# Substitutions in a minibinder against a Lachnospiraceae acyltransferase

## The starting interface

The starting design is a 90-residue minibinder that lays helices 5 and 6 across strands of its target, acyl-ACP--UDP-N-acetylglucosamine O-acyltransferase from Lachnospiraceae. All structures and outcomes here come from computation, not measurement.

Target sequence (possibly a single domain): MKKYELIREISNMCRGEMESNITEIETDNLDVYMKEHISKAASCEKTVLDNGCVTYDVITNGLKEKYTFSEI

Starting design: GLADFADAGNAPSPPELARELERSPAEAVRRFRIGFDPDSPKLAEYLRRFSSSELRILIRAQQRYMKDEGRDSRVRRQLDVAARILRDKQ

A model of the two together, with the target as the first chain:
């Protein structure tokens, strides 16, 4: 198990509203974590940043979410 | 104190704010709420001076505040700015 800080940024593209939070999660695999936590209907694009952080850009039914994981 | 500023111009240094957030988190969040306009670019300018550690202290205090005191749109919008800046520093 590896421990990550997750910055989650959620925007409603139709209403222009945003909500953000920080949590800590533990997982062996970020892709598995994302599959378990997002809708099957969501599109999801993974990006590994130069600093080692991993982002997932998720779009579901008018919601746009960005998940940014930093290993702790 | 935090009550002495209306905008980022008289704001405490990042270490001073972080210390107040640790000592009296709910009161510090309330004073931060009053002192910073989330729609002003000066808030982002101020928060860019913070380390990632100091931003985490602020954001976690804001999250706890809203859990304990109820939803607050101004605190949420301030949190959104802080979270974006923390993400950008990563």
């Amino acid at each position: 198990m590896k421990k990550y800080e997750l910055i989650r940024e959620i925007s409603n593209m139709c209403r222009g509203e945003m909500e953000s939070n920080i949590t800590e999660i533990e997982t062996d695999n970020l892709d598995v974590y994302m599959k378990e936590h997002i809708s099957k209907a969501a599109s999801c694009e993974k990006t590994v940043l130069d600093n080692g952080c991993v982002t997932y850009d998720v779009i579901t039914n008018g919601l746009k979410e960005k998940y940014t994981f930093s290993e702790i | 104190g935090l009550a002495d500023f209306a905008d980022a111009g008289n704001a405490p240094s990042p270490p001073e704010l972080a210390r107040e957030l640790e000592r009296s988190p709910a009161e510090a969040v309330r004073r931060f709420r009053i002192g910073f306009d989330p729609d002003s670019p000066k808030l982002a300018e101020y928060l860019r001076r913070f380390s990632s550690s100091e931003l985490r202290i602020l954001i976690r205090a804001q999250q706890r505040y809203m859990k304990d005191e109820g939803r607050d749109s101004r605190v949420r919008r301030q949190l959104d700015v802080a979270a974006r800046i923390l993400r950008d520093k990563q």

From binder helix 5, Arg56, Ile59, Arg60 and Gln63 meet target Glu5, Asn21, Ile22 and Glu24. On helix 6, Arg76, Leu79 and Asp80 follow the target strand from Met18 to Ser20, while Leu86 and Arg87 sit over target Ile7 and its neighbours. The binder ends with Gln90, which hydrogen-bonds to the target. Below, residues belong to the binder unless marked as the target's.

## Helix 5 and the middle to end of helix 6

Step 1. Carrying I59V and R87Y, the binder is predicted to attach far less firmly than the starting design. Ile59 rests against target Ile22, while Arg87 lies across target Ile7, Lys66 and Thr68 and forms a salt bridge with target Glu9. Valine shortens one side chain and tyrosine removes the other's charge. The variant has no reliable placement on the target, and either change could be responsible.

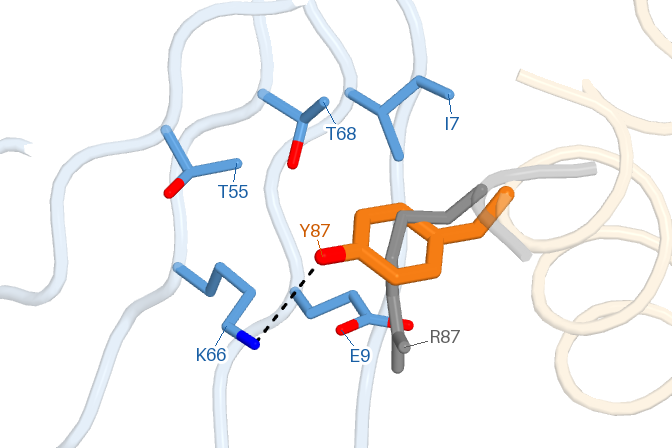
R87Y near target Ile7, Glu9, Lys66 and Thr68, with the old side chain gray, the new one orange and target residues blue. The close-ups each come from a single predicted structure, whose polar contacts are dashed; the description keeps to bonds found in a majority of the models.

Step 2. With R87Y alone, predicted binding is far looser than in the best design so far, still the starting sequence. This substitution is enough to account for the previous loss, leaving the effect of I59V unknown. Tyrosine can pack against a strand, but probably cannot replace the charge pairing with target Glu9.

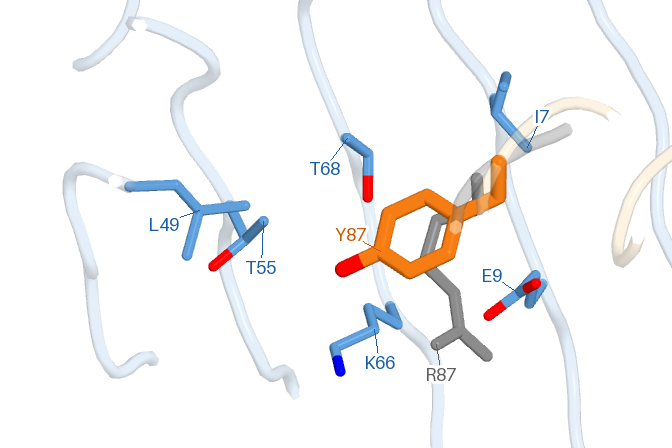
R87Y with target Ile7, Glu9, Leu49, Lys66 and Thr68.

Step 3. The effect of R56Y is a sharp drop in predicted affinity. Arg56, on helix 5, lies against target Glu5 and forms a salt bridge with it. The new contacts are uncertain, but a rigid, neutral ring is plausibly a poor partner for this carboxylate.

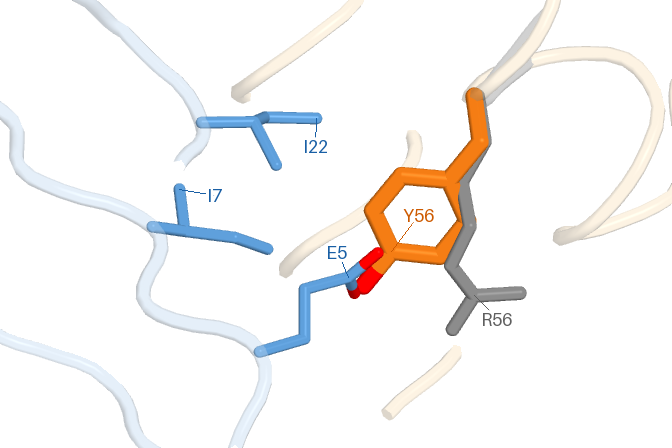
R56Y overlaid on the earlier design's pose, beside target Glu5, Ile7 and Ile22.

Step 4. Were the binder to take on R71M and R84I, the expected result would be a large loss of binding. Arg71, in a loop, only grazes target Glu19, and Arg84, on helix 6, only grazes target Glu9. Such light contacts do not explain the loss, though removing two positive charges may weaken attraction to an acidic surface.

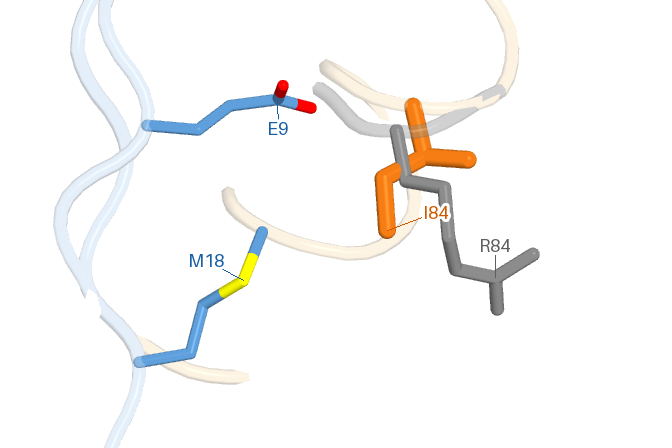
R84I beside target Glu9 and Met18.

## Contacts around target Ser20 and Glu5

Step 5. Relative to the best design so far, L79Y greatly reduces modelled binding. Leu79, on helix 6, sits against target Ser20. With so small a partner, the helix may lie too close to the strand to admit an aromatic ring, although no dependable complex is available to confirm this.

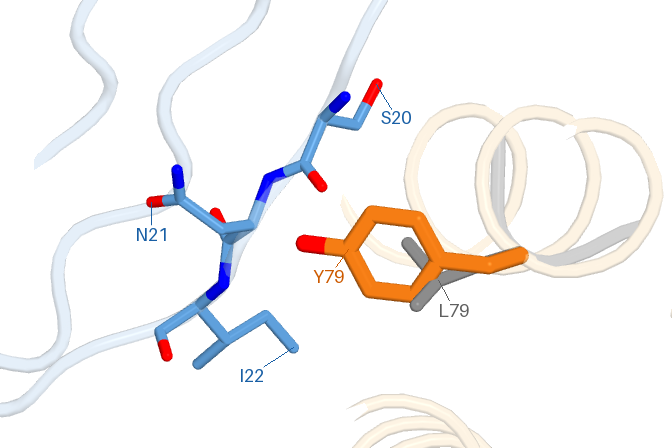
L79Y superimposed on the earlier pose, with target Ser20, Asn21 and Ile22.

Step 6. Carrying L79Q and Q90Y, the binder is expected to hold much less firmly. Glutamine makes the contact with target Ser20 polar. Tyrosine replaces the terminal side chain that hydrogen-bonds to target Glu5 and Ser70, on a residue whose backbone also bonds to target Asn51. Lost packing, lost hydrogen bonds or both could contribute.

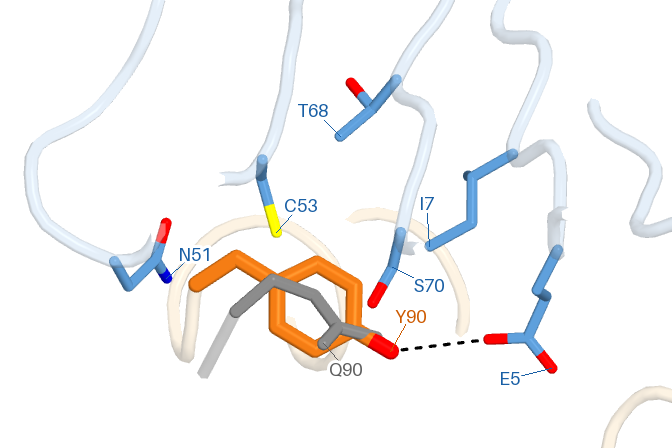
Q90Y among target Glu5, Ile7, Asn51 and Ser70.

Step 7. With R56T and D80S, the computed interaction is far looser. Threonine cannot keep the salt bridge from Arg56 to target Glu5. Asp80 touches target Met18 and Glu19 and hydrogen-bonds to the backbone and side chain of target Ser20, contacts that serine may be too short to maintain. The two effects cannot be separated.

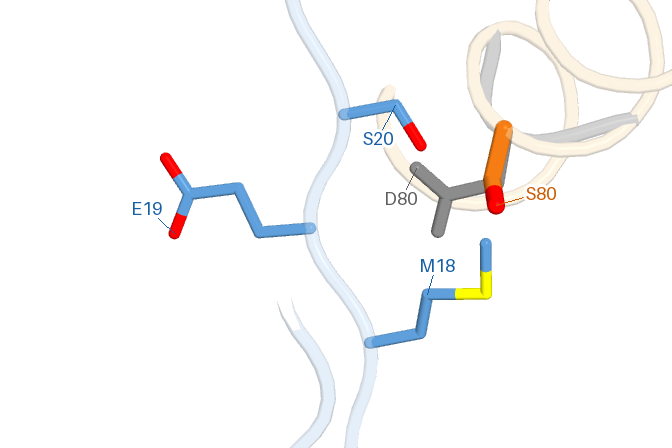
D80S placed on the earlier pose, alongside target Met18, Glu19 and Ser20.

## The patch around target Ile7

Step 8. Together, R56H and L86F lower predicted affinity sharply. Histidine is shorter than arginine and mostly uncharged, so it probably pairs poorly with target Glu5. Phenylalanine adds bulk where Leu86, late in helix 6, meets target Ile7. This pair alone does not show which matters.

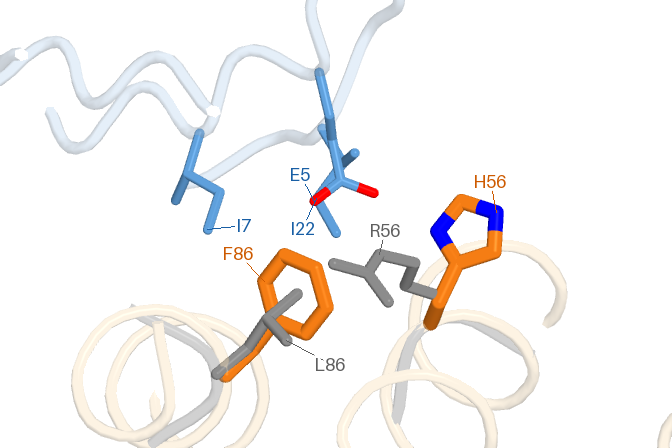
R56H and L86F overlaid on the earlier pose, with target Glu5, Ile7 and Ile22.

Step 9. Were the binder to adopt R71Y and R87W, a large loss of binding would be expected. The loop substitution alters a marginal contact with target Glu19. Tryptophan at 87, like tyrosine, gives up the salt bridge to target Glu9, a plausible cause that this variant does not isolate.

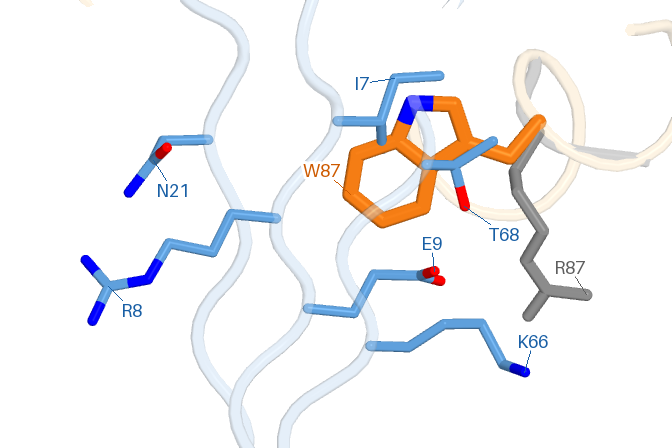
R87W superimposed on the earlier pose, near target Ile7, Glu9, Lys66 and Thr68.

Step 10. What L86F does by itself is greatly reduce predicted binding. Both side chains are hydrophobic, so the contact with target Ile7 appears to depend on shape, with branched leucine fitting where a flat ring does not. L86F could therefore account for step 8 without any contribution from R56H.

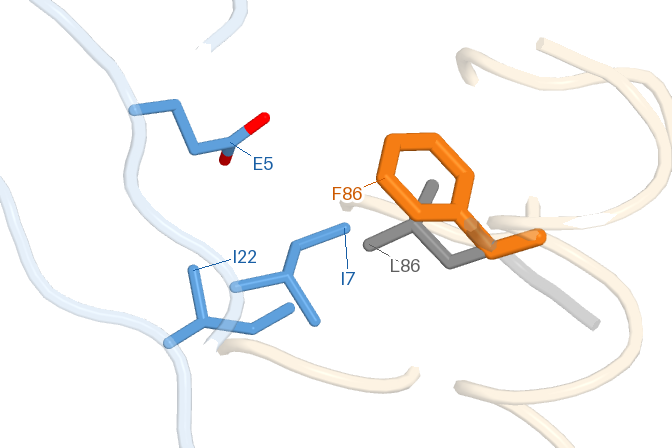
L86F beside target Glu5, Ile7 and Ile22.

## Along the target strand from Met18 to Ile22

Step 11. Carrying R71K and R76Y, the binder is predicted to attach far more weakly. Lysine retains the loop's charge near target Glu19. Tyrosine replaces the flexible Arg76 of helix 6, which leans on that same glutamate. It is the more drastic change chemically, though neither is tested alone.

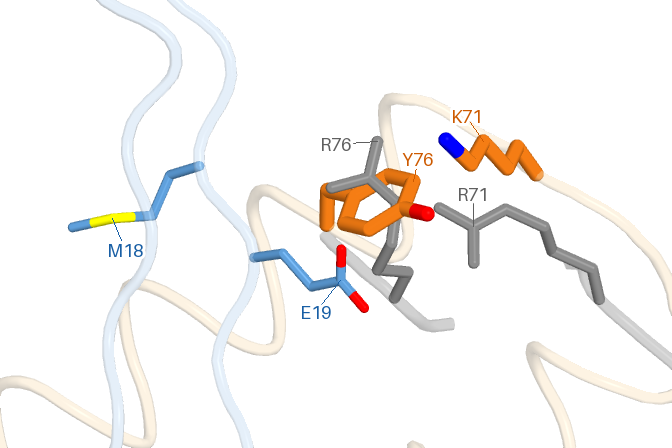
R76Y and R71K with target Met18 and Glu19.

Step 12. With S24P and L79A, modelled binding is much looser than in the best design so far. Ser24 lies in a loop without lasting target contact, where proline could still alter the fold. Alanine removes most of the side chain that meets target Ser20 and may leave a gap.

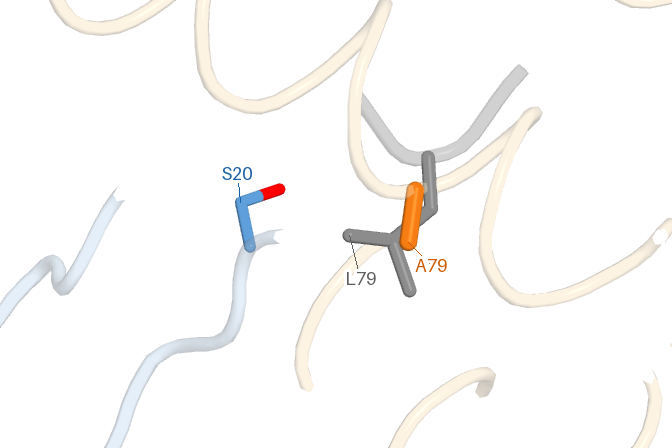
L79A next to target Ser20.

Step 13. The effect of R76I with L79Y is a steep fall in computed affinity. Both positions face the strand, at target Glu19 and Ser20 respectively, and the variant cannot be placed with confidence. Since L79Y fares badly alone, this shows only that isoleucine at 76 does not rescue it.

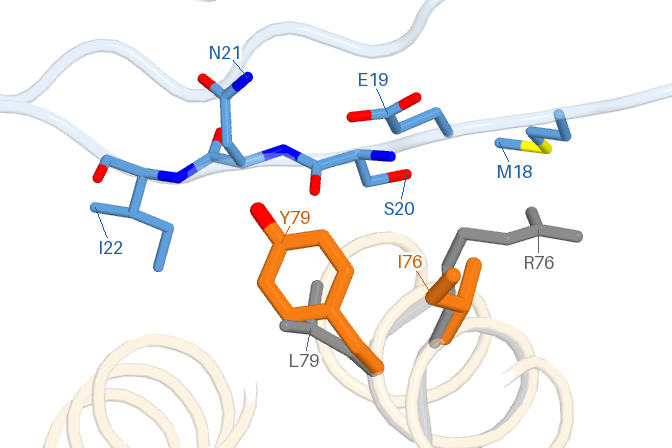
R76I and L79Y overlaid on the earlier pose, along target Met18 to Ile22.

Step 14. Were the binder to take on Q63M and R84K, the prediction would be a large loss of binding. Gln63, on helix 5, contacts target Asn21 and hydrogen-bonds to the backbone of target Ile22. Methionine has similar length but lacks the amide, whereas lysine at 84 conserves the charge near target Glu9. The lost hydrogen bond is a reasonable but unproven explanation.

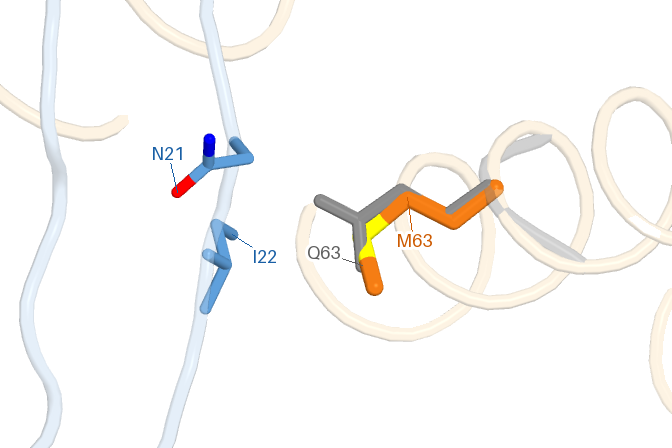
Q63M placed on the earlier pose, beside target Asn21 and Ile22.

Step 15. Relative to the best design so far, I34R with R76Q greatly improves predicted binding, and both are carried forward. Gln76 keeps the packing against target Glu19 and adds a hydrogen bond to the backbone of target Ser20. An amide suits a strand with exposed backbone groups, and neither tyrosine nor isoleucine offers one. Position 34, on helix 3, has no persistent target contact before or after, but may contribute through charge or folding.

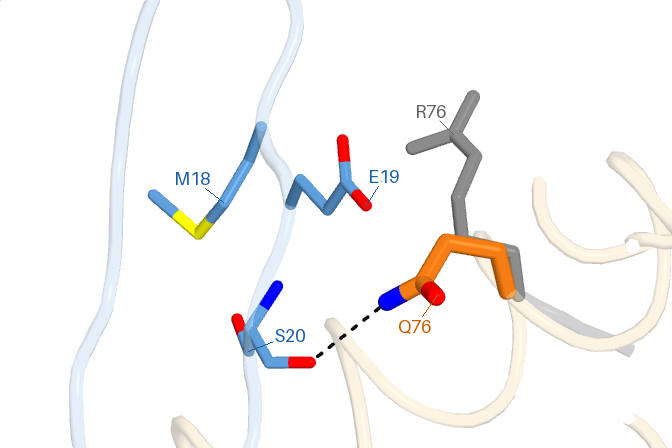
R76Q with target Met18, Glu19 and Ser20.

Step 16. Carrying D80N as well, the binder is expected to attach more firmly, and this becomes the best design so far. Asn80 keeps the hydrogen bonding to target Ser20 and the packing on target Met18. It no longer rests against target Glu19, but gains a hydrogen bond to the target's Met18 backbone. That bond may help, as may removing a negative charge beside the glutamate.

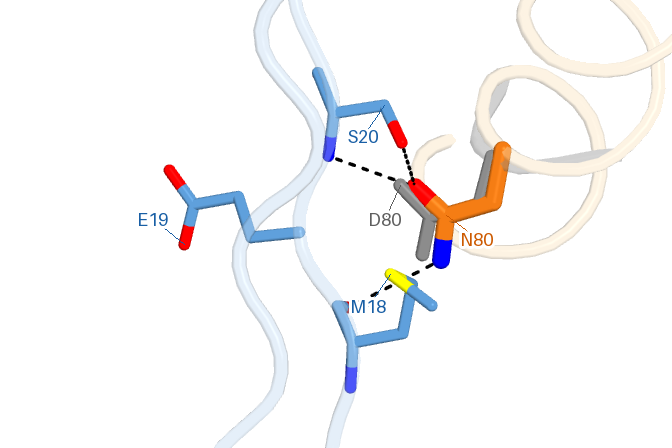
D80N alongside target Met18, Glu19 and Ser20.

## The binder's C-terminus and contact helices

Step 17. With R87Y and Q90D, predicted binding is far looser than in the best design so far. In that design, Arg87 lies against target Glu9, Lys66 and Thr68 and retains its salt bridge, while Gln90 hydrogen-bonds to target Glu5 and Asn51. Aspartate may repel target Glu5, but R87Y is already damaging alone in step 2, so the share due to Q90D is unknown.

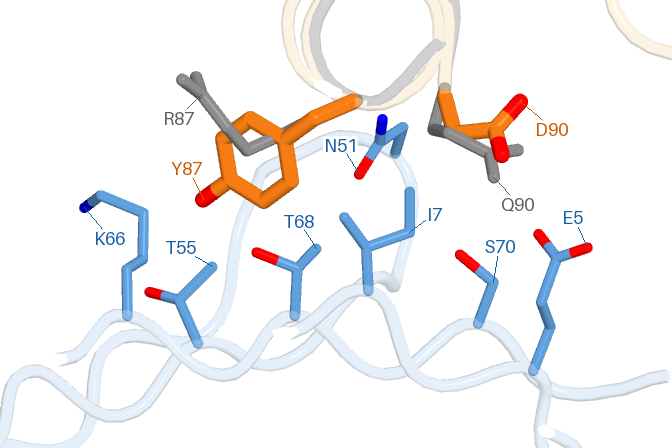
R87Y and Q90D overlaid on the earlier pose, near target Glu5, Asn51, Lys66, Thr68 and Ser70.

Step 18. Together, S52P and N80V raise predicted affinity, and both are kept. Val80 gives up the hydrogen bonds of asparagine and nestles against target Met18 and Glu19, suggesting that uncharged packing matters more here than hydrogen bonding. Serine is also uncharged, but offers less packing and appears only alongside R56T. Position 52, on helix 5, makes no sustained target contact as serine or proline, so any contribution from it is probably indirect.

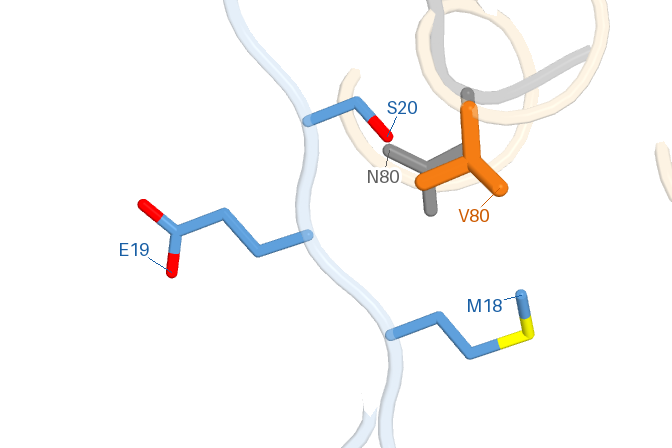
N80V beside target Met18, Glu19 and Ser20.

## The whole interface

The best design overall comes from step 18. It differs from the start by I34R, S52P, R76Q and D80V, is predicted to bind far better, and has a confidently modelled interface.

Final design: GLADFADAGNAPSPPELARELERSPAEAVRRFRRGFDPDSPKLAEYLRRFSPSELRILIRAQQRYMKDEGRDSRVQRQLVVAARILRDKQ

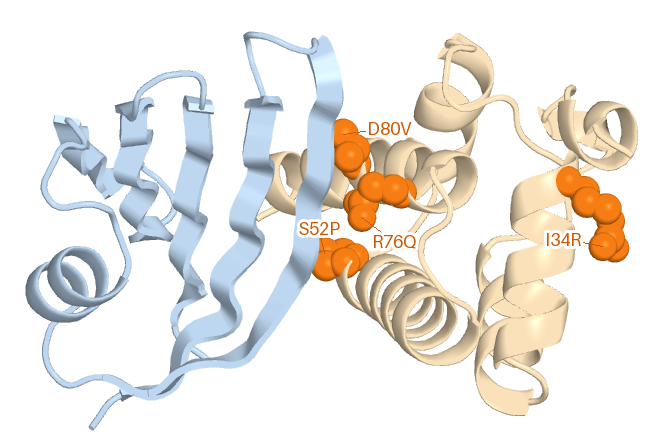
The final complex, with the target pale blue, the binder pale orange and side chains that differ from the start as orange spheres.

The predictions favor positive charge opposite the target's glutamates: Arg56 at target Glu5 and Arg87 at target Glu9. Arg60 also pairs with target Glu5 and Glu24, though it is never varied. For packing they favor leucine over the aromatics tried at 79 and 86, against target Ser20 and Ile7, with Ile59 retained on target Ile22.

Along the target's Met18 to Ile22 strand, the favored design uses glutamines at 63 and 76 to reach the backbone, and a compact neutral residue at 80, valine or asparagine in preference to aspartate. Gln90 supplies hydrogen bonds at the far end. Support for these glutamines and for valine comes from paired substitutions and is less certain. The clearest things to avoid are tyrosine at 56, 79 or 87 and phenylalanine at 86, each of which alone causes a large predicted loss.